A binder for this site on thiamine-phosphate synthase from Actinomycetota has to cover nonpolar side chains that lie among charged ones. Leucines, alanines and prolines offer surface to bury, but aspartates, a glutamate and arginines sit beside them, and stripping water from a charge is costly unless a partner takes its place.

The target sequence is: MQSRCEESSQGFSVIDFTGRHLYLCTPIRDDLEEFLASCITGGVDIVQLRQKESEAKHILEAARRARSVCNDLGVPFIMNDRPDLALEVGADGVHVGQDDAPIDLCRRLLGADSIIGLSTHASSELDQAIDEDVTYLSAGPVEATPTKPGRPGTGPAYVKEALRKSPVPVFVTGGVTPESILDLGAIGVRHFVVVRALTEAANPKEMATALRRSIEHVLAH

The starting design, a minibinder of 91 residues, is: MNHEEQLELNLFEFEITFKFVKENKKFYNKKERAKVFILMLELFDELLDGETEEKLYEMVKEEFKDSEKLKKATIFLLSKVLKRYREILAR

This is the structural model for those sequences.
């Protein structure tokens, strides 16, 4: 298991991303610093701020708070959708969807060493994505989720295809819980994106610990 | 313009372009949307480097001389950025 403080430091290399497994996406929340510290202490090793329908000023304020916590605790901080905001706040990278800013624009703004993630949901998107200059892909949601309403689940078949074809780590989204991690691990998944299991948890640290324990089981077996 | 005003304008430019791209994905394919994004970034850089508004419109017309729909879309977006630019300068 890689240390969360391995980079202690400064930038996070593209290769180091393969050693990270528990990726939290969170909206803005009043208790953001406390929440992130609890999740990271419990085992979260990548954080994304994902806030829809908010002014850029409000997102930047929250992003600065989140980046500070992530930097202090040695985890990469990823901005959702907006490479311009990622640049302004000094995020470690950006995550974009198929209809968001193009990958070469993100690379142009953020530089060769920045983390860039790209969502995929189907074989046709995957086939295009494997030629892009990205650090990781996401695949999902495996099951339909309230986080992305209106998007049907991909099922395990697409996930298996993504794992087989991708030249970079594949982070699986949708329905990730301590239990489903074991099922996803059985089909080869090693990188997991969590949203509601943590953002709605009564005790985020305990939930992150449970998720991490399941991941460590998968990695050992 | 000071740093905060430049940031305000940059965020505005990105936000309206991002919104346009997402809301019009039925009418513009991925390659076309990328071209609009990229040109808007270049136009913004030229504006901050002191280029005239007239020259910026000429850049759009030349870049998209073979596509009336991309030309019109980008002129619309540029006009919004230039309006905000003038409003900021008038403060």
């Amino acid at each position: 298991m890689q240390s969360r403080c391995e980079e202690s430091s400064q930038g996070f290399s593209v290769i180091d991303f393969t050693g990270r497994h528990l990726y939290l996406c969170t909206p803005i929340r009043d208790d953001l610093e406390e929440f992130l510290a609890s999740c990271i202490t419990g085992g979260v090793d990548i954080v994304q701020l994902r806030q829809k329908e908010s002014e850029a000023k409000h997102i930047l304020e929250a992003a600065r708070r989140a980046r500070s916590v992530c930097n202090d605790l040695g985890v990469p901080f990823i901005m959702n959708d907006r490479p311009d905001l990622a640049l302004e706040v000094g995020a470690d990278g950006v995550h974009v969807g198929q209809d968001d800013a193009p990958i070469d624009l993100c690379r142009r703004l953020l530089g060769a060493d920045s983390i860039i993630g790209l969502s995929t949901h189907a074989s046709s998107e995957l086939d295009q994505a494997i030629d892009e200059d990205v650090t990781y892909l996401s695949a999902g949601p495996v099951e339909a989720t309230p986080t992305k309403p209106g998007r049907p689940g991909t099922g395990p078949a697409y996930v298996k295809e993504a794992l087989r074809k991708s030249p970079v780590p594949v982070f699986v989204t949708g329905g990730v819980t301590p239990e489903s991690i074991l099922d996803l691990g059985a089909i080869g998944v090693r990188h997991f994106v969590v949203v509601r299991a943590l953002t709605e948890a009564a005790n985020p640290k305990e939930m992150a610990t449970a998720l991490r324990r399941s991941i460590e089981h998968v990695l050992a077996h | 313009m000071n740093h905060e005003e430049q940031l305000e304008l940059n965020l505005f430019e990105f936000e309206i372009t991002f919104k346009f791209v997402k809301e019009n994905k039925k009418f513009y394919n991925k390659k076309e949307r990328a071209k609009v994004f990229i040109l808007m970034l270049e136009l913004f850089d030229e504006l901050l480097d002191g280029e005239t508004e007239e020259k910026l419109y000429e850049m759009v017309k030349e870049e998209f001389k073979d596509s009336e729909k991309l030309k019109k879309a980008t002129i619309f977006l540029l006009s919004k950025v230039l309006k905000r630019y003038r409003e900021i300068l008038a403060r």

All structures and outcomes described here are computed, and none has been measured. Each candidate is made from, and compared with, the best design so far, called the parent.

## Candidate 1: K25D

Lys25, on the binder's first helix, lies against target Asp99 and forms a salt bridge with it. With aspartate in its place, the candidate is predicted to bind worse, and the parent stays. No reliable pose emerges, but the likely cause is that an attraction to Asp99 becomes a repulsion.

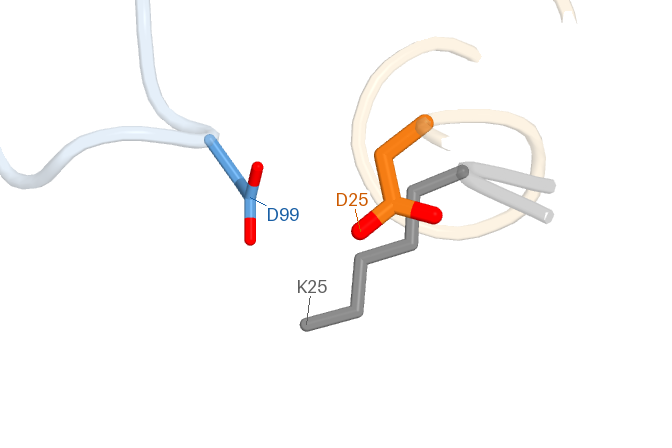
K25D beside target Asp99, with the old side chain in gray, the new one in orange and the target in blue. These views use one predicted model apiece and draw its polar contacts as dashes; the text follows the consensus of the predictions, so the two can differ.

## Candidate 2: I16T/L41R

Binder Ile16, on the first helix, has no stable target contact, while Leu41, on the second, rests on target Leu105 and Leu109. Predicted binding is greatly improved, and this candidate becomes the parent.

Thr16 also lacks a stable contact, and Arg41 still covers both leucines, presumably with its methylene groups. Elsewhere, binder Phe14 reaches target Ala101 and binder Lys30 hydrogen-bonds to target Gln98, while Lys25 stops packing against Asp99. Arginine may suit a nonpolar patch bordering solvent, but neither substitution can be credited alone.

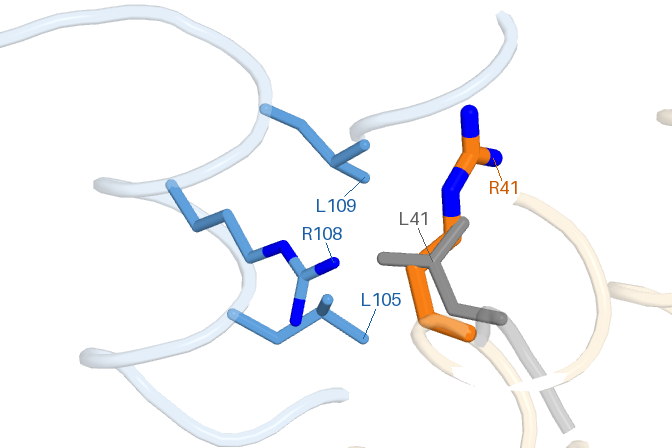
L41R with target Leu105, Arg108 and Leu109.

## Candidate 3: A34Y

Tyrosine replaces Ala34, a second-helix residue that sits against target Pro102. The substitution is predicted to impair binding and is dropped. Tyr34 still meets the proline and binder Ile38 gains contact with target Leu105, but a salt bridge from binder Asp45 to target Arg108 is lost. The bulky ring probably shifts how the helix lies.

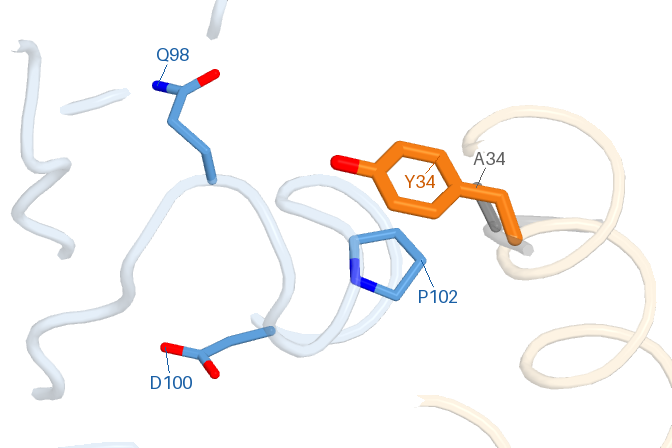
A34Y with target Gln98, Asp100 and Pro102.

## Candidate 4: F37Y

This substitution adds a hydroxyl to Phe37, whose ring extends from the second helix over target Ala101, Pro102 and Leu105. The candidate is predicted to bind better and is carried forward.

Tyr37 keeps those contacts and adds target Asp100, which binder Phe18 ceases to pack against. Binder Ile38 also settles onto target Asp104 and Leu105. Tyrosine plausibly fits because it preserves the aromatic packing while offering a polar tip at the loop's edge.

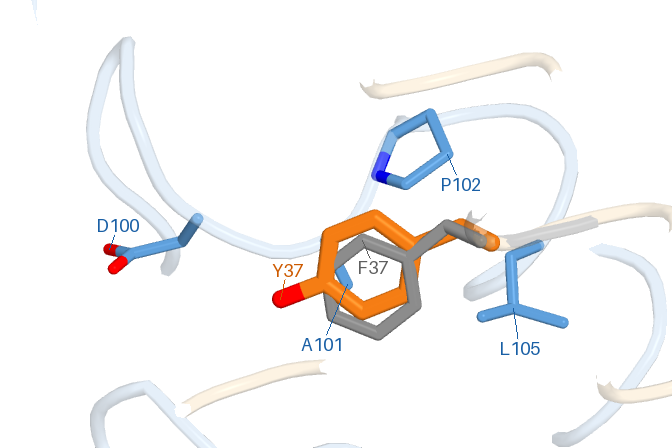
F37Y among target Asp100, Ala101, Pro102 and Leu105.

## Candidate 5: L11I

Leu11, on the first helix, only grazes target Ala56, Leu60, Arg82, Asp84 and Leu85. With its isomer isoleucine, predicted binding is essentially unchanged, so leucine stays. Ile11 packs against Ala56 and Leu85, and binder Phe18 regains target Asp100. Either aliphatic shape seems adequate, and closer contact need not bring a benefit.

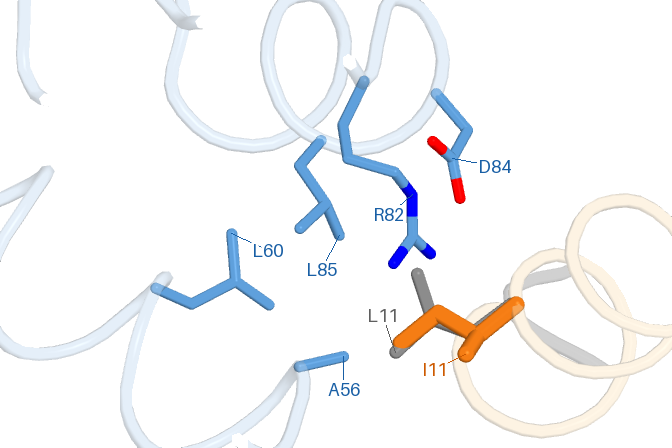
L11I with target Ala56, Leu60, Arg82, Asp84 and Leu85.

## Candidate 6: F44V

The smaller valine replaces Phe44, a second-helix residue with no persistent target contact. Predicted binding is sharply reduced, and the parent is retained.

Val44 makes no stable contact either. Binder Leu11 gains target Asp84 and Leu85, and Phe18 gains target Asp100, while Ile38 loses target Asp104. These shifts do not explain so large an effect. Phe44 may support the binder's own fold, which valine, a poorer helix former, could weaken.

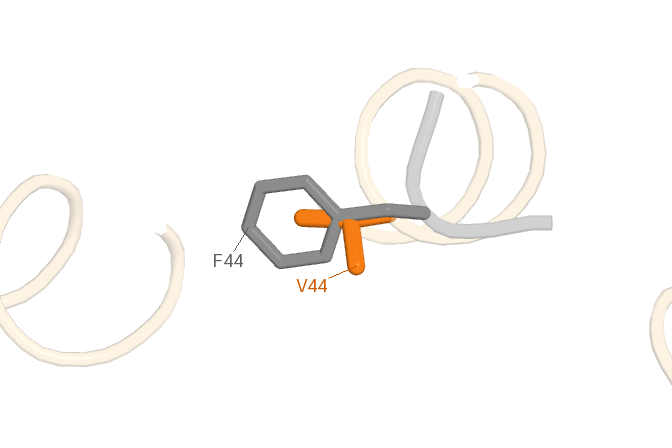
F44V, with no target residue near enough to be drawn.

## Candidate 7: L11Q

Binder Leu11, loosely set against the patch around target Ala56 and Leu85, now becomes glutamine. This candidate is predicted to bind far worse and is set aside.

Gln11 only brushes target Ala56, Arg82, Asp84 and Glu88. Binder Leu7 loses target Glu88, and Ile38 loses target Asp104 and Leu105. A polar amide that neither packs well nor finds a firm partner may loosen the seating of both helices.

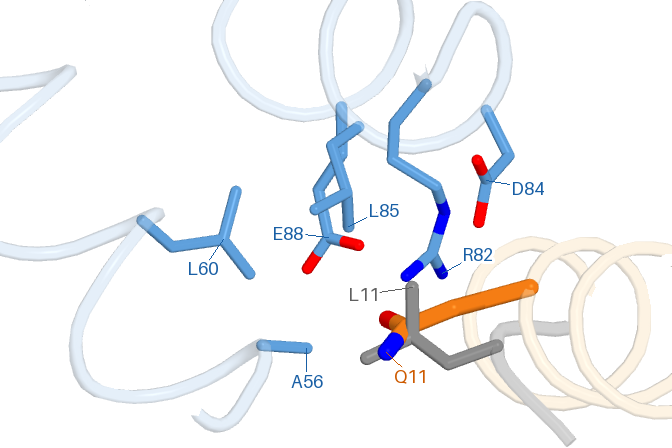
L11Q with target Ala56, Leu60, Arg82, Asp84, Leu85 and Glu88.

## Candidate 8: I38V

Valine shortens Ile38, which bears on target Asp104 and Leu105 from the second helix, by one carbon. The change is predicted to impair binding, so isoleucine remains. Val38 loses both contacts and merely skims target Pro102, suggesting that it is too short to span the gap.

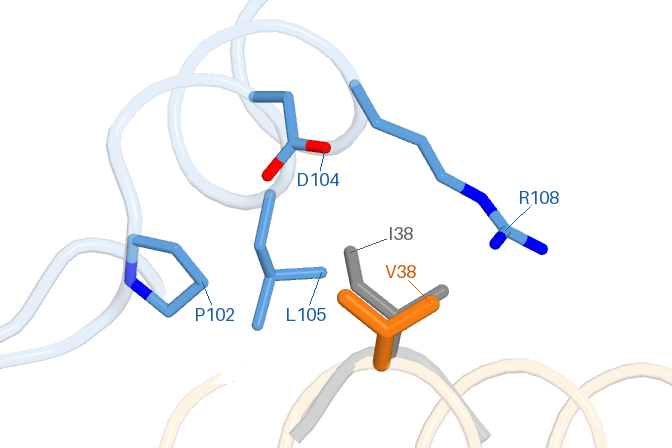
I38V with target Pro102, Asp104, Leu105 and Arg108.

## Candidate 9: F18D

In the parent, first-helix Phe18 makes only marginal contact with target Asp100. Predicted binding is improved when aspartate replaces it, giving a new parent.

Asp18 has no stable target contact, but binder Leu11, Phe14 and Lys22 gain packing against target Ala56, Leu105 and Asp100, respectively. The benefit appears indirect: removing an underused ring may let its neighbours settle, and the carboxylate might help position Lys22, one helical turn away.

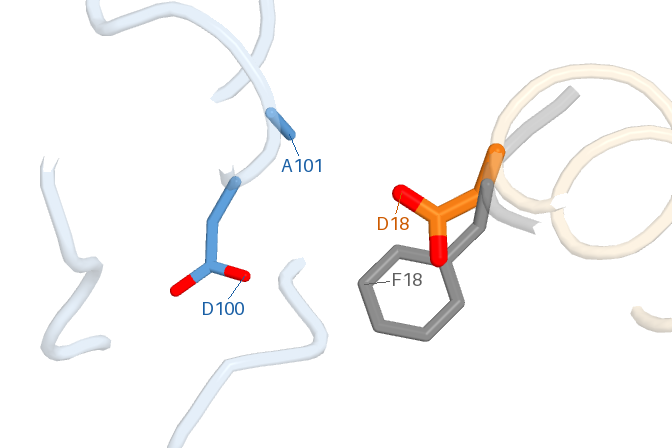
F18D near target Asp100 and Ala101.

## Candidate 10: L7F/L11R

On the first helix, Leu7 contacts target Leu60 and Glu88, and Leu11 contacts target Ala56. Replacing them with phenylalanine and arginine leaves predicted binding about the same, and neither is kept.

Phe7 retains only Glu88. Arg11 lies along target Leu60, Leu85 and Glu88, forming a salt bridge with the last, while binder Arg41 presses against the like-charged target Arg108. Gains and losses may cancel. Unlike glutamine, arginine finds both packing and a charged partner here, although it is not tested alone.

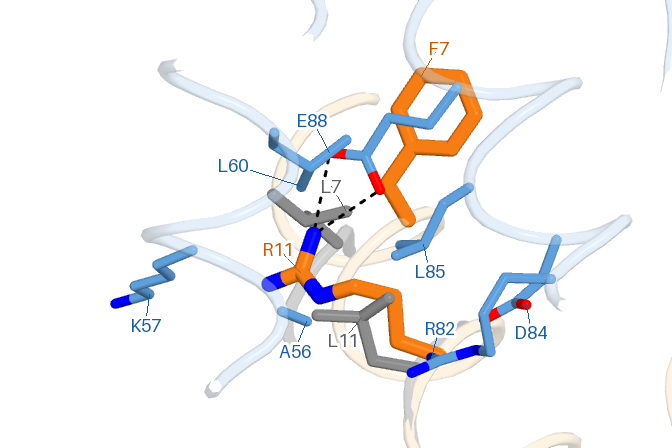
L7F/L11R with target Ala56, Lys57, Leu60, Arg82, Asp84, Leu85 and Glu88.

## Candidate 11: Y37E

Glutamate replaces binder Tyr37, which in this parent covers target Ala101, Pro102 and Leu105. The candidate is predicted to bind much worse and is discarded. The binder adopts a different pose, with Glu37 salt-bridged to target Arg82 but close to the negative Asp84. The ring probably anchors the original arrangement on a nonpolar patch that a carboxylate cannot favorably cover.

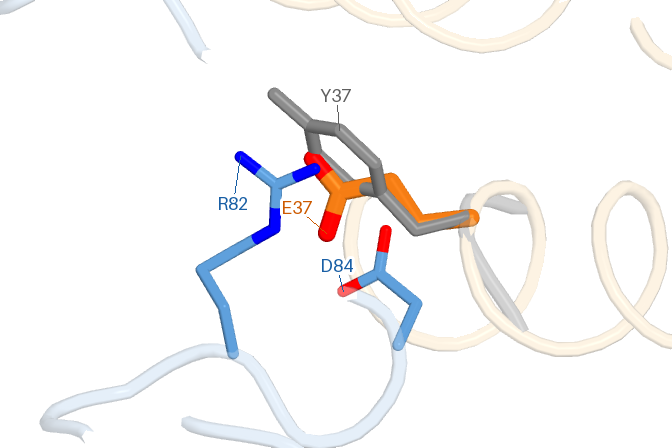
Y37E with target Arg82 and Asp84, the old binder superimposed on the new pose.

## Candidate 12: E15D/D18N

First-helix Glu15 both packs against target Arg82 and forms a salt bridge with it, whereas binder Asp18 has no steady partner on the target. Together, the substitutions are predicted to impair binding, and the parent stands.

Asp15 keeps the salt bridge without the packing, Asn18 remains unengaged, and binder Phe14 loses target Leu105. The shorter acid may fit Arg82 less well, but its effect cannot be separated from the loss of charge at position 18.

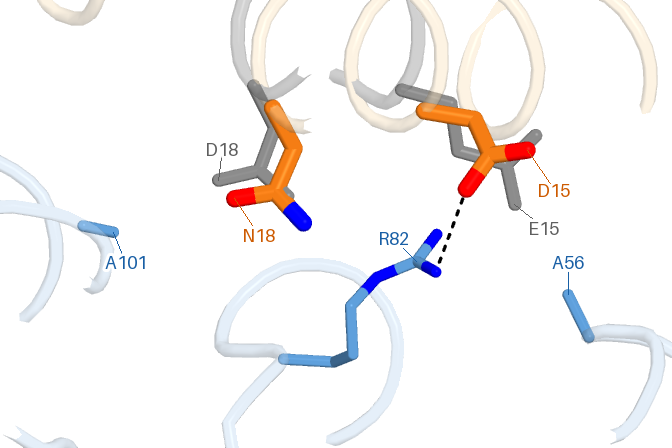
E15D/D18N with target Ala56, Arg82 and Ala101.

## Candidate 13: E42Q

Glu42, on the second helix, is in only glancing contact with target Arg108. With the neutral glutamine, predicted binding is effectively unchanged, and the substitution is not adopted. Gln42 touches Arg108 just as lightly, while binder His3 gains a hydrogen bond to target Glu88. The charge seems dispensable, perhaps because binder Asp45 can pair with Arg108.

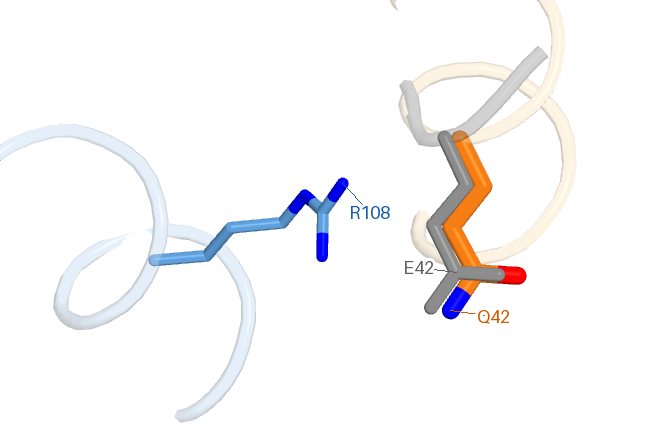
E42Q beside target Arg108.

## Candidate 14: A34L

Leucine replaces binder Ala34, whose methyl group rests on target Pro102. Predicted binding is reduced, and alanine is kept. Leu34 touches target Pro102 and Asp104, but binder Ile38 loses Asp104 and Lys22 no longer packs against target Asp100. As with tyrosine, extra bulk at this close approach seems to displace other contacts.

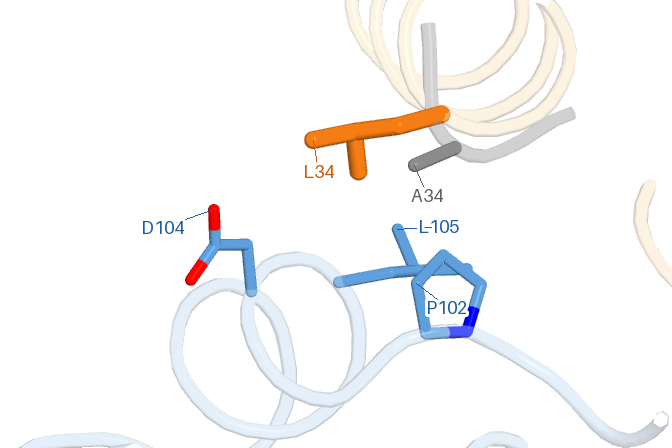
A34L with target Pro102, Asp104 and Leu105.

## Candidate 15: K25R

Binder Lys25, salt-bridged to target Asp99, becomes arginine. The candidate is predicted to bind about as well as the parent, which is retained. Arg25 forms the same bridge. Taken with K25D, this suggests that positive charge matters more here than the shape of the group carrying it.

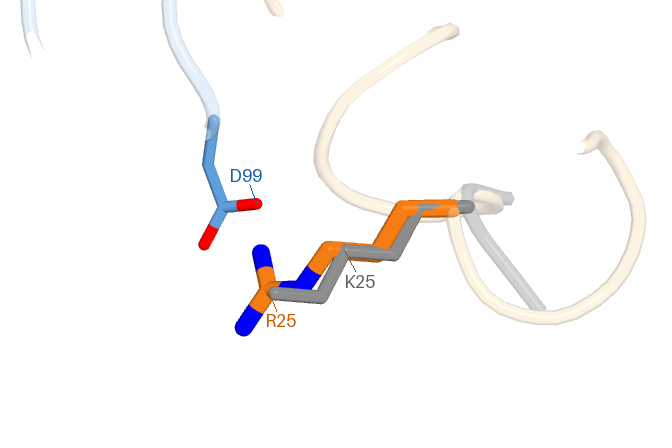
K25R beside target Asp99.

## Candidate 16: E15Y

Tyrosine replaces binder Glu15, the packing and ionic partner of target Arg82. This substitution is predicted to impair binding and is not carried forward. Tyr15 finds no lasting contact, and binder Leu11 moves from target Ala56 to Leu85. The likeliest cost is the lost pairing with Arg82, for which the ring supplies no substitute.

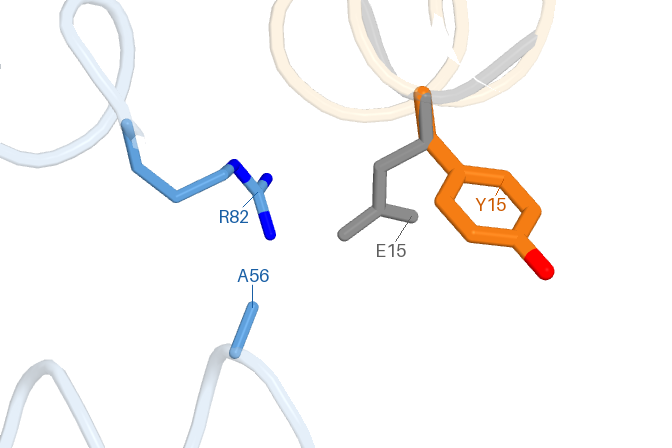
E15Y with target Ala56 and Arg82.

## Candidate 17: K22Y

Lys22 extends from the first helix to lie against target Asp100 in a salt bridge. With tyrosine there, the candidate is predicted to bind worse, so lysine stays. Tyr22 makes only faint contact with target Asp99. This acidic loop apparently favors a flexible cation over a neutral ring at this position.

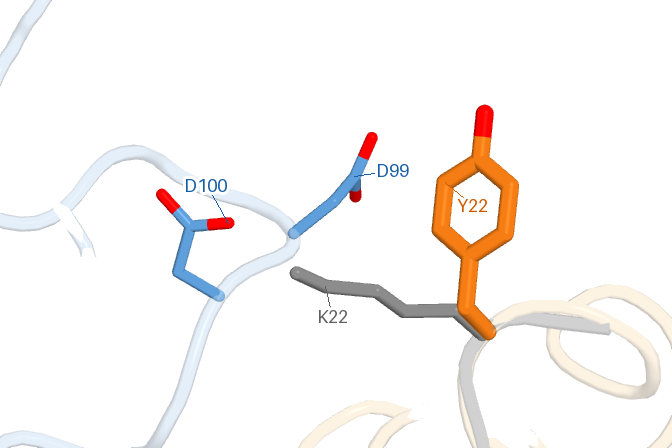
K22Y near target Asp99 and Asp100.

## The resulting design and the needs of the site

The best design overall is candidate 9, which carries I16T/F18D/F37Y/L41R. It is predicted to bind far better than the starting design, and its interface is modelled with confidence.

Its sequence is: MNHEEQLELNLFEFETTDKFVKENKKFYNKKERAKVYILMRELFDELLDGETEEKLYEMVKEEFKDSEKLKKATIFLLSKVLKRYREILAR

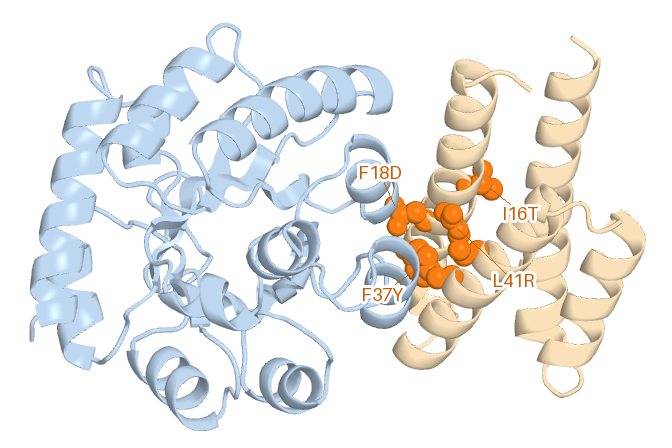
The whole final complex, with the target in pale blue, the binder in pale orange and the side chains that differ from the start as orange spheres.

The predictions favor an aromatic centre supported by closely fitted aliphatic residues. Binder Tyr37 covers target Ala101, Pro102 and Leu105, and is preferred to phenylalanine and strongly to glutamate. Binder Phe14, which is never varied, spans target Arg82 to Asp84 as well as Ala101 and Leu105. Position 34 does best as the small alanine, and position 38 benefits from the reach of isoleucine. Position 11 accepts leucine or isoleucine, and arginine in the company of L7F. Arg41 covers target Leu105 and Leu109, although its advantage is seen only together with I16T.

Around this centre, the predictions favor complementary charges: binder Glu15 for target Arg82, Lys22 for target Asp100, and lysine or arginine at position 25 for target Asp99. Binder Lys30 and Asp45 add modelled polar links to target Gln98 and Arg108, and position 18 fares better with aspartate than with phenylalanine. The changes to avoid are breaking the salt bridges at positions 15, 22 and 25, adding bulk at 34, trading the ring at 37 for an acid, placing glutamine at 11, and shrinking Phe44 to valine, even though that residue has no stable contact with the target.